# Fitting a Minibinder to a SWIM-Type Domain-Containing Protein

A tyrosine on one strand of the target offered a binder both an aromatic ring to pack against and a hydroxyl for hydrogen bonding. The target was a SWIM-type domain-containing protein from Candidatus Lokiarchaeota, and the binder had 74 residues. All structures and binding outcomes here were computed, and none was tested by experiment.

Target sequence: MDLFEKLSHEKKFSAQLIHLFEKEYDGLFYKSLEFIQKDGPKVKKNTFLPSNLEVWSVEGAKKTYLVYPKIYCQCQDFLINSIYRQKKFQMCKHLFAQKLSESLNQFIVLKFKDIEFKDWKKQF

Starting binder: MNEEILKKFRQFLRDKGSKLDEDFFDYLDEEDDDDDFEDNDEVEEFAKPFNKAIIDVLLGEDDDDLLWQLFAKL

Co-folded model of the target and the binder:
Amino acid sequence: MDLFEKLSHEKKFSAQLIHLFEKEYDGLFYKSLEFIQKDGPKVKKNTFLPSNLEVWSVEGAKKTYLVYPKIYCQCQDFLINSIYRQKKFQMCKHLFAQKLSESLNQFIVLKFKDIEFKDWKKQF
Amino acid sequence: MNEEILKKFRQFLRDKGSKLDEDFFDYLDEEDDDDDFEDNDEVEEFAKPFNKAIIDVLLGEDDDDLLWQLFAKL
Repeated sequence: MDLFEKLSHEKKFSAQLIHLFEKEYDGLFYKSLEFIQKDGPKVKKNTFLPSNLEVWSVEGAKKTYLVYPKIYCQCQDFLINSIYRQKKFQMCKHLFAQKLSESLNQFIVLKFKDIEFKDWKKQF
Repeated sequence: MNEEILKKFRQFLRDKGSKLDEDFFDYLDEEDDDDDFEDNDEVEEFAKPFNKAIIDVLLGEDDDDLLWQLFAKL
């Protein structure tokens, strides 16, 4: 069973799941944890109404990055290490954190009107 | 991660970065492989047109045929 599927069924990190994520993903797992802390989550699901458009973003140190699940992150690490260098996991910590957050159902939900979308996307 | 998508991103990166891309990649090959890239001004300036093109397609602003066909299948 995929580890993210197991996490999605359990909705929390058991000691077993933590061990398995550490074994499989090592440093990528550890780096992603800062974004999914319950007292300060940084992964955001941005919902636009009434269309129900959903766009994900992750708050970094100096800016918020656009994230498209499983596919793309705006951050420098994704461009260099995932696209150019093709490192082992081909995922940045922001994409990994988004995937963990979605599995845990543990993210910030922000709601906007559709008419705000044009201005909202300017931050990217 | 989907290898087909990453291959298309690499091709798109190469196409957008023509000759300047080679100088930039030479610079990257000199950097430490262990670094997470964040707040690097040269990387940021190189990445801007690449990221803008992708984001415009993802958010429905631009109809770049190559990227649109890629994302329409997802």

That tyrosine, target Tyr72, met binder helices 1 and 3, while an acidic binder loop ran past several target lysines. Each candidate was built from and compared with the template, the best design so far.

## The hydrophobic face and its neighboring loop

The first candidate combined Asn40Val and Phe71Tyr. Binder Asn40 hydrogen-bonded through its backbone to target Gln76, and Phe71, in helix 4, grazed target Ile71. The pair left the predicted interaction essentially alone. The tyrosine packed against target Tyr68 and Ile71, and valine kept the backbone bond, which probably needed no particular side chain.

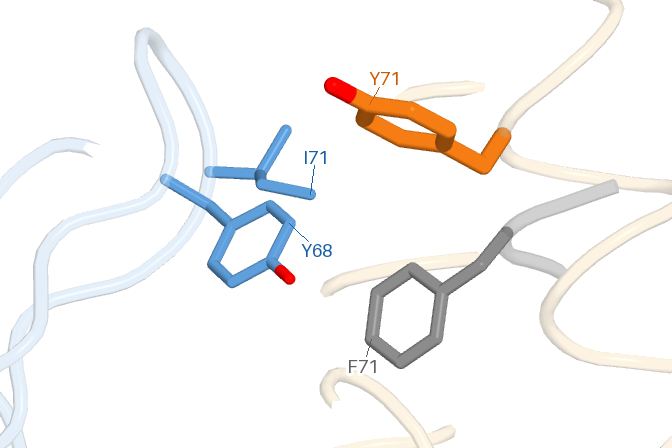
Phe71Tyr beside target Tyr68 and Ile71, with the old side chain gray, the new one orange and target residues blue. Throughout, dashed lines are the polar contacts of just the one model drawn; some don't hold up in repeat predictions, and the text doesn't count them.

Arg10Phe and Asp39Tyr replaced a helix 1 arginine lying against target Ile83 and Gln86, and a loop aspartate salt-bridged to target Lys62. With both introduced, binding was predicted to weaken. The binder shifted, and its phenylalanine met target Tyr72, Phe78 and Ile83. That packing may not have repaid the lost bridge.

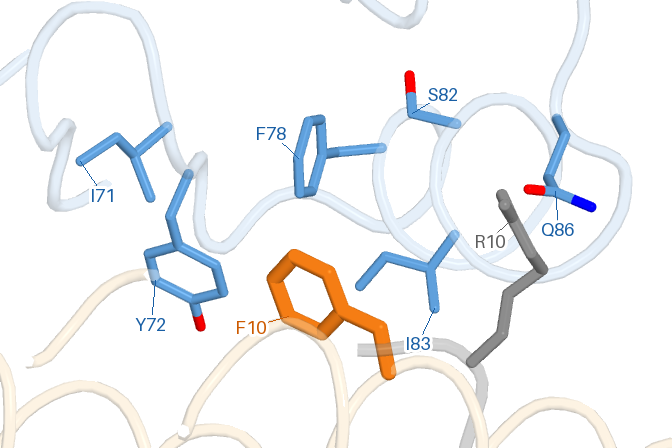
Arg10Phe among target Tyr72, Phe78, Ile83 and Gln86.

Asp33Glu and Phe37Tyr altered the loop, where the aspartate's backbone bonded to target Lys87 and the phenylalanine touched target Gln76, Ile80, Asn81 and Arg85. They made the modelled binding neither tighter nor looser. Tyrosine hydrogen-bonded to target Arg85, but both conservative substitutions seemed mostly to preserve existing roles.

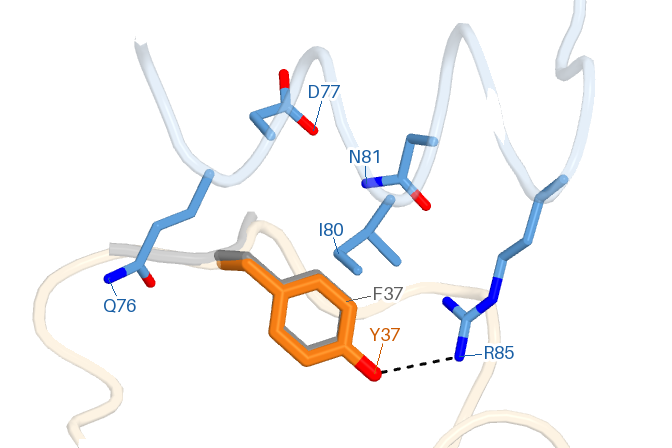
Phe37Tyr near target Gln76, Ile80, Asn81 and Arg85.

Ile5Leu and Leu28Ile changed residues in helices 1 and 2 that rested on target Ile71 and Ile80, respectively. Afterward, the binder was expected to bind as before. Both contacts survived, and binder Ile28 also reached target Tyr84, suggesting room for either isomer.

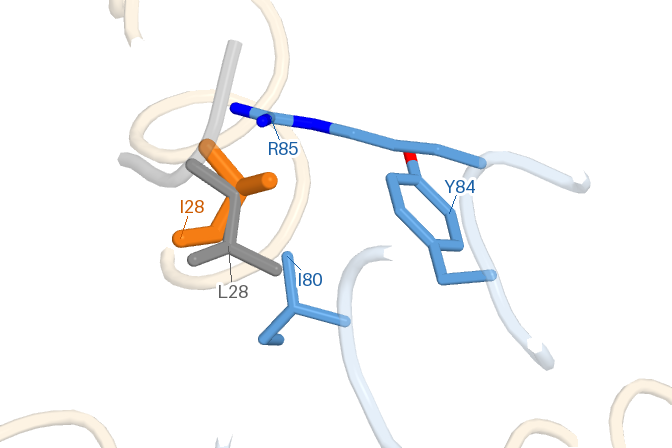
Leu28Ile beside target Ile80, Tyr84 and Arg85.

## The helices against the target's strands

Ile55Lys put a charge in helix 3, where isoleucine had touched target Leu66, Tyr72 and Gln74. It left the computed interaction about the same. Lysine lay against target Leu66 and Phe124, its long hydrocarbon stem perhaps standing in for isoleucine.

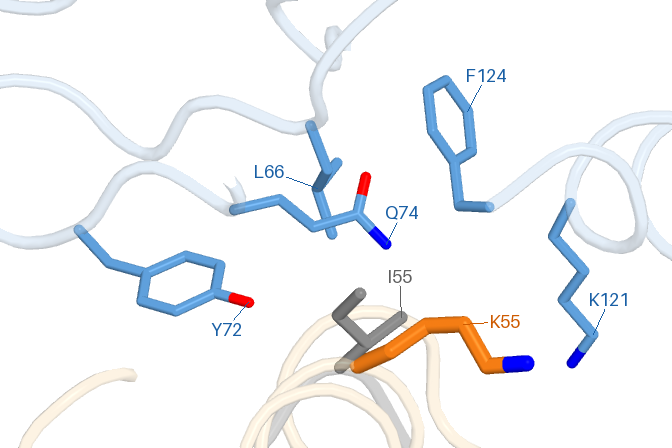
Ile55Lys among target Leu66, Tyr72, Gln74 and Phe124.

One turn along, Leu58His replaced a leucine resting against target Tyr68 and Tyr72. With histidine introduced, predicted binding weakened. The new ring touched target Tyr68 and Phe117 but left Tyr72, and its polarity probably suited this aromatic patch less well.

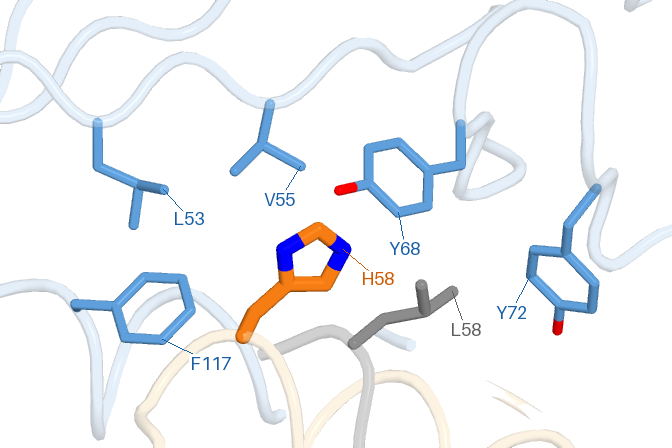
Leu58His near target Tyr68, Tyr72 and Phe117.

Phe9Lys came with Leu28Met. The helix 1 phenylalanine had nestled among target Ile71, Tyr72, Phe78 and Ile83, and the leucine against target Ile80. The pair gave a looser predicted binder. No reliable arrangement of the complex emerged. A charge in that hydrophobic cluster was a plausible cause, though methionine could not be excluded.

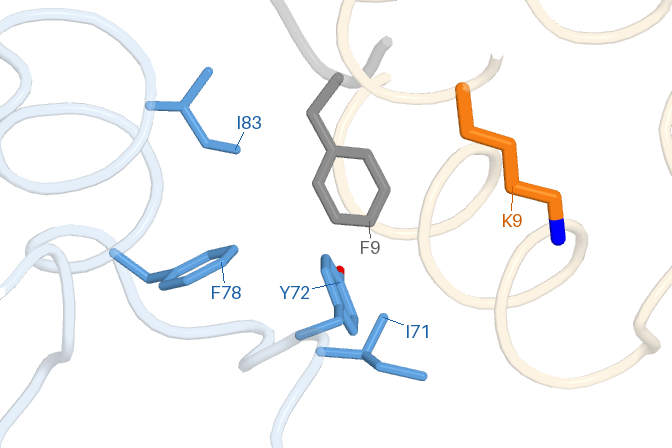
Phe9Lys, laid onto the template's pose, among target Ile71, Tyr72, Phe78 and Ile83.

Ile54Val shortened a helix 3 side chain touching target Tyr72. After this substitution, the binder was predicted to bind as before. Valine still reached the tyrosine, apparently well enough in this template.

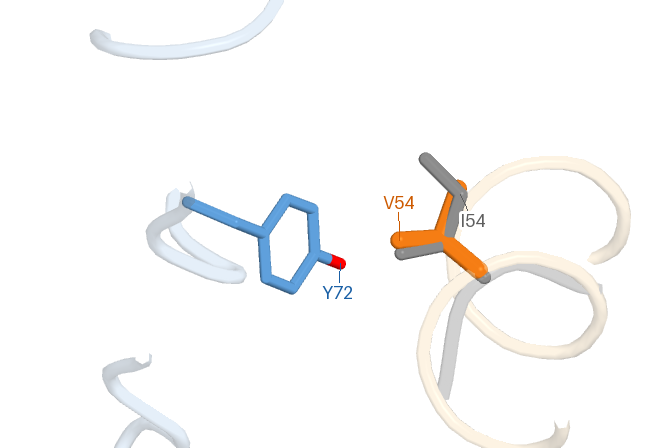
Ile54Val beside target Tyr72.

Phe25Asn and Glu61Ile replaced a helix 2 ring lying on target Tyr84 and a loop glutamate salt-bridged to target Lys121. Together they weakened the modelled interaction. The binder shifted, with asparagine only brushing the tyrosine and isoleucine finding no lasting partner. Either loss could have been responsible.

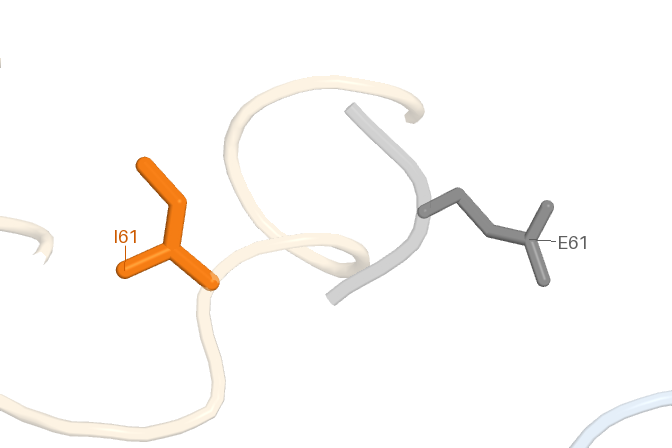
Glu61Ile, with the template laid onto the candidate's pose and no target residue near enough to draw.

## The tip of helix 1 and the binder's loops

Asn2Arg and Gly60Asp changed a helix 1 asparagine that skimmed target Lys70 and a loop glycine with no stable target contact. With both introduced, predicted binding improved greatly, and this candidate became the template. Arginine hydrogen-bonded to the backbones of target Lys70 and Gln90 and packed against target Lys70 and Ile71, while aspartate found no steady partner. Arginine's reach and hydrogen-bond donors offered a plausible explanation, but neither substitution was tested alone.

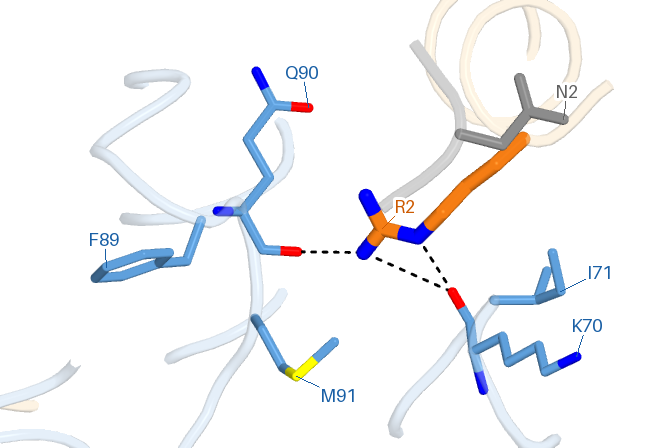
Asn2Arg near target Lys70, Ile71 and Gln90.

Glu31Leu removed a charge from a loop residue whose backbone bonded to target Arg85. It made a tighter predicted binder and was carried into the template. Leucine kept that bond, while binder Asp33 replaced Asp32 in bridging to target Lys87, and binder Asp34 and Asp35 gained backbone bonds to target Asn81 and Lys31. The benefit seemed indirect, perhaps from easing repulsion within the acidic loop.

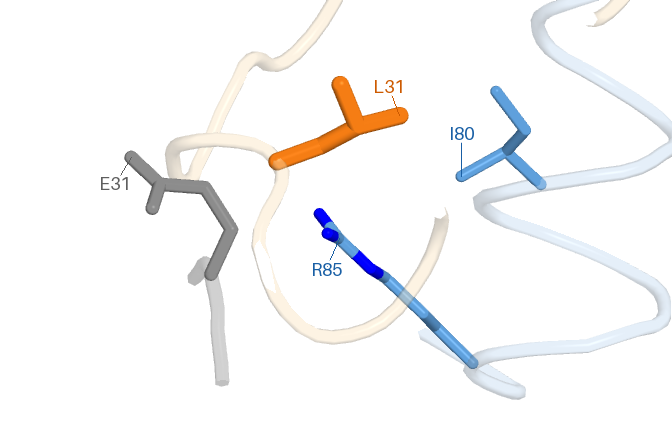
Glu31Leu near target Ile80 and Arg85, with the earlier binder laid onto the candidate's pose.

## Helix packing and loop salt bridges

Ile54Val was tried on this template too, where the isoleucine still touched target Tyr72. Afterward, the binder was predicted to bind far more loosely. Valine kept the contact, so local packing did not explain the result, although loop contacts changed. Tolerance in one template had not transferred to another.

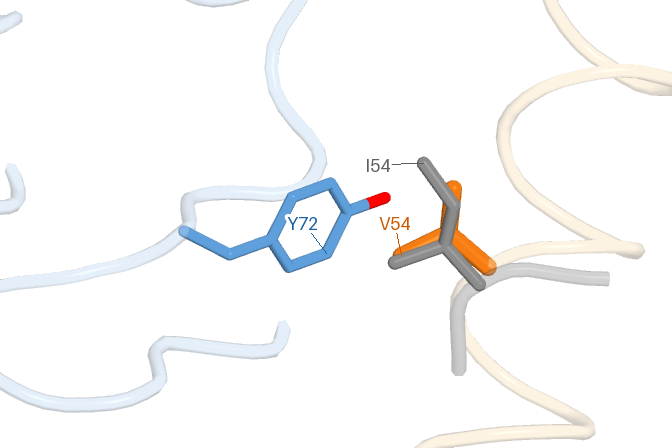
Ile54Val next to target Tyr72.

Asp35Gly accompanied Ile55Lys. The aspartate had held target Lys31 by a salt bridge and a backbone bond, and the isoleucine had touched target Leu66, Tyr72 and Gln74. The pair greatly weakened the predicted interaction. Glycine lost both links, and lysine left the tyrosine to bond with the backbone of target Phe124. A slacker loop was one possible cause, but lysine's earlier tolerance might also have lapsed.

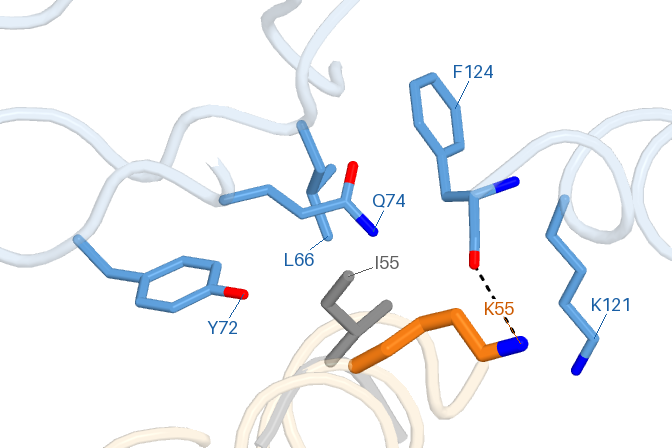
Ile55Lys near target Leu66, Tyr72 and Phe124.

Leu6Phe and Arg10Asp altered helix 1, where leucine met target Phe78 and Gln90, and arginine met target Ile83 and Gln86. With both introduced, computed binding fell sharply. Phenylalanine only grazed target Lys70 and Ile71, and aspartate held no steady contact. The ring may have been too bulky, or the acid too short.

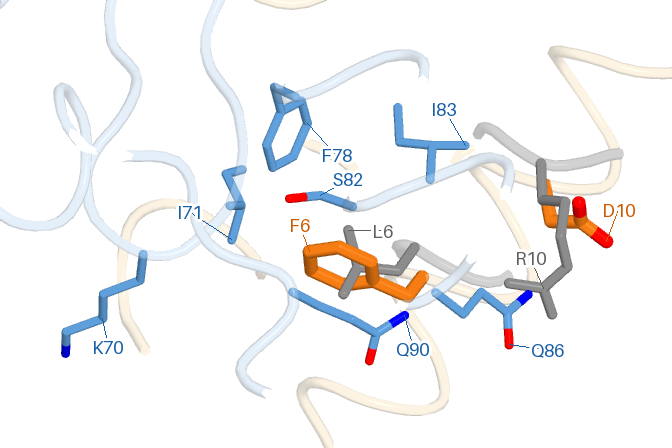
Leu6Phe and Arg10Asp among target Ile71, Phe78, Ile83, Gln86 and Gln90.

Glu38Asp shortened a loop residue salt-bridged to target Lys93, while Ile55Lys again replaced the isoleucine against target Leu66, Tyr72 and Gln74. They made a far looser predicted binder. Aspartate lost the bridge, probably for lack of reach, and lysine again turned to target Phe124. Their effects could not be separated.

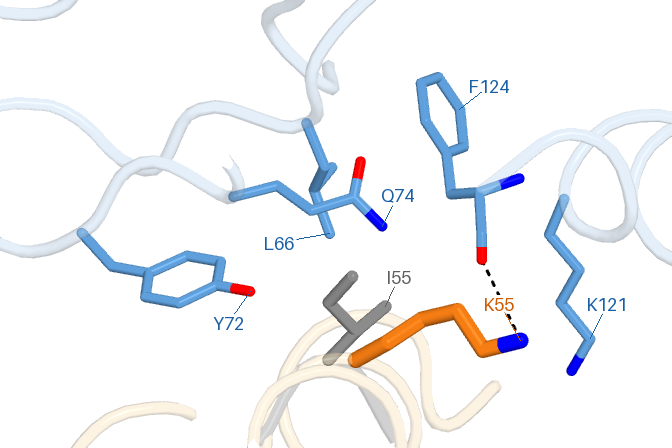
Ile55Lys beside target Leu66, Tyr72, Gln74 and Phe124.

Val43Ile and Leu59Ile changed opposite ends of helix 3. Valine had touched target Gln76 and Ile80, and leucine target Val55, Leu66, Phe117 and Lys121. Afterward, the binder was expected to bind much more loosely. Binder Ile43 kept its partners, but Ile59 lost target Val55. Extra bulk at the first position or altered branching at the second may have spoiled the fit.

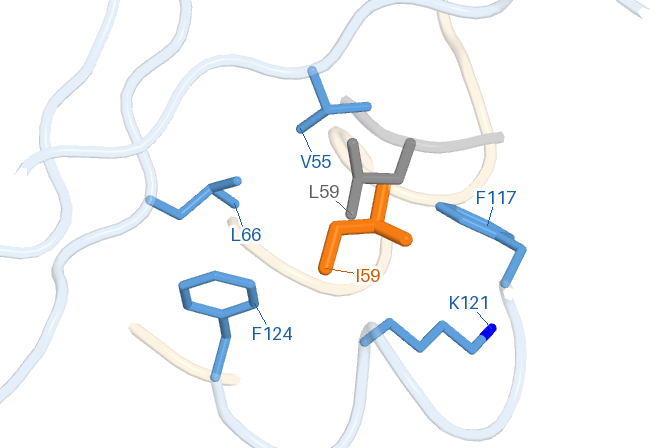
Leu59Ile among target Val55, Leu66, Phe117 and Lys121.

## The whole interface

The best design carried Asn2Arg, Glu31Leu and Gly60Asp. Its interface was confidently modelled, and its predicted binding was far better than the starting binder's.

Final binder: MREEILKKFRQFLRDKGSKLDEDFFDYLDELDDDDDFEDNDEVEEFAKPFNKAIIDVLLDEDDDDLLWQLFAKL

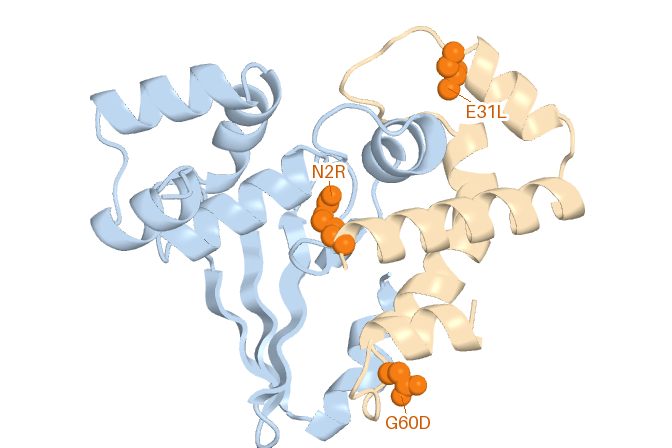
The final complex, with the target pale blue, the binder pale orange and side chains differing from the start as orange spheres.

The predictions favored hydrophobic side chains around target Tyr72, supplied by binder Phe9, Ile54, Ile55 and Leu58, with Leu6, Phe25, Phe37 and Leu59 covering further surface. They favored long hydrogen-bond donors at binder positions 2 and 10, though both were changed only in pairs. In the binder's loop, they preferred leucine to glutamate at position 31, while keeping acids at 35, 38 and 39 within reach of target lysines.

They disfavored candidates that put polar groups at binder positions 9, 25 or 58, or removed those salt-bridging side chains. In the best design, even small changes of shape along helix 3 were predicted to be costly.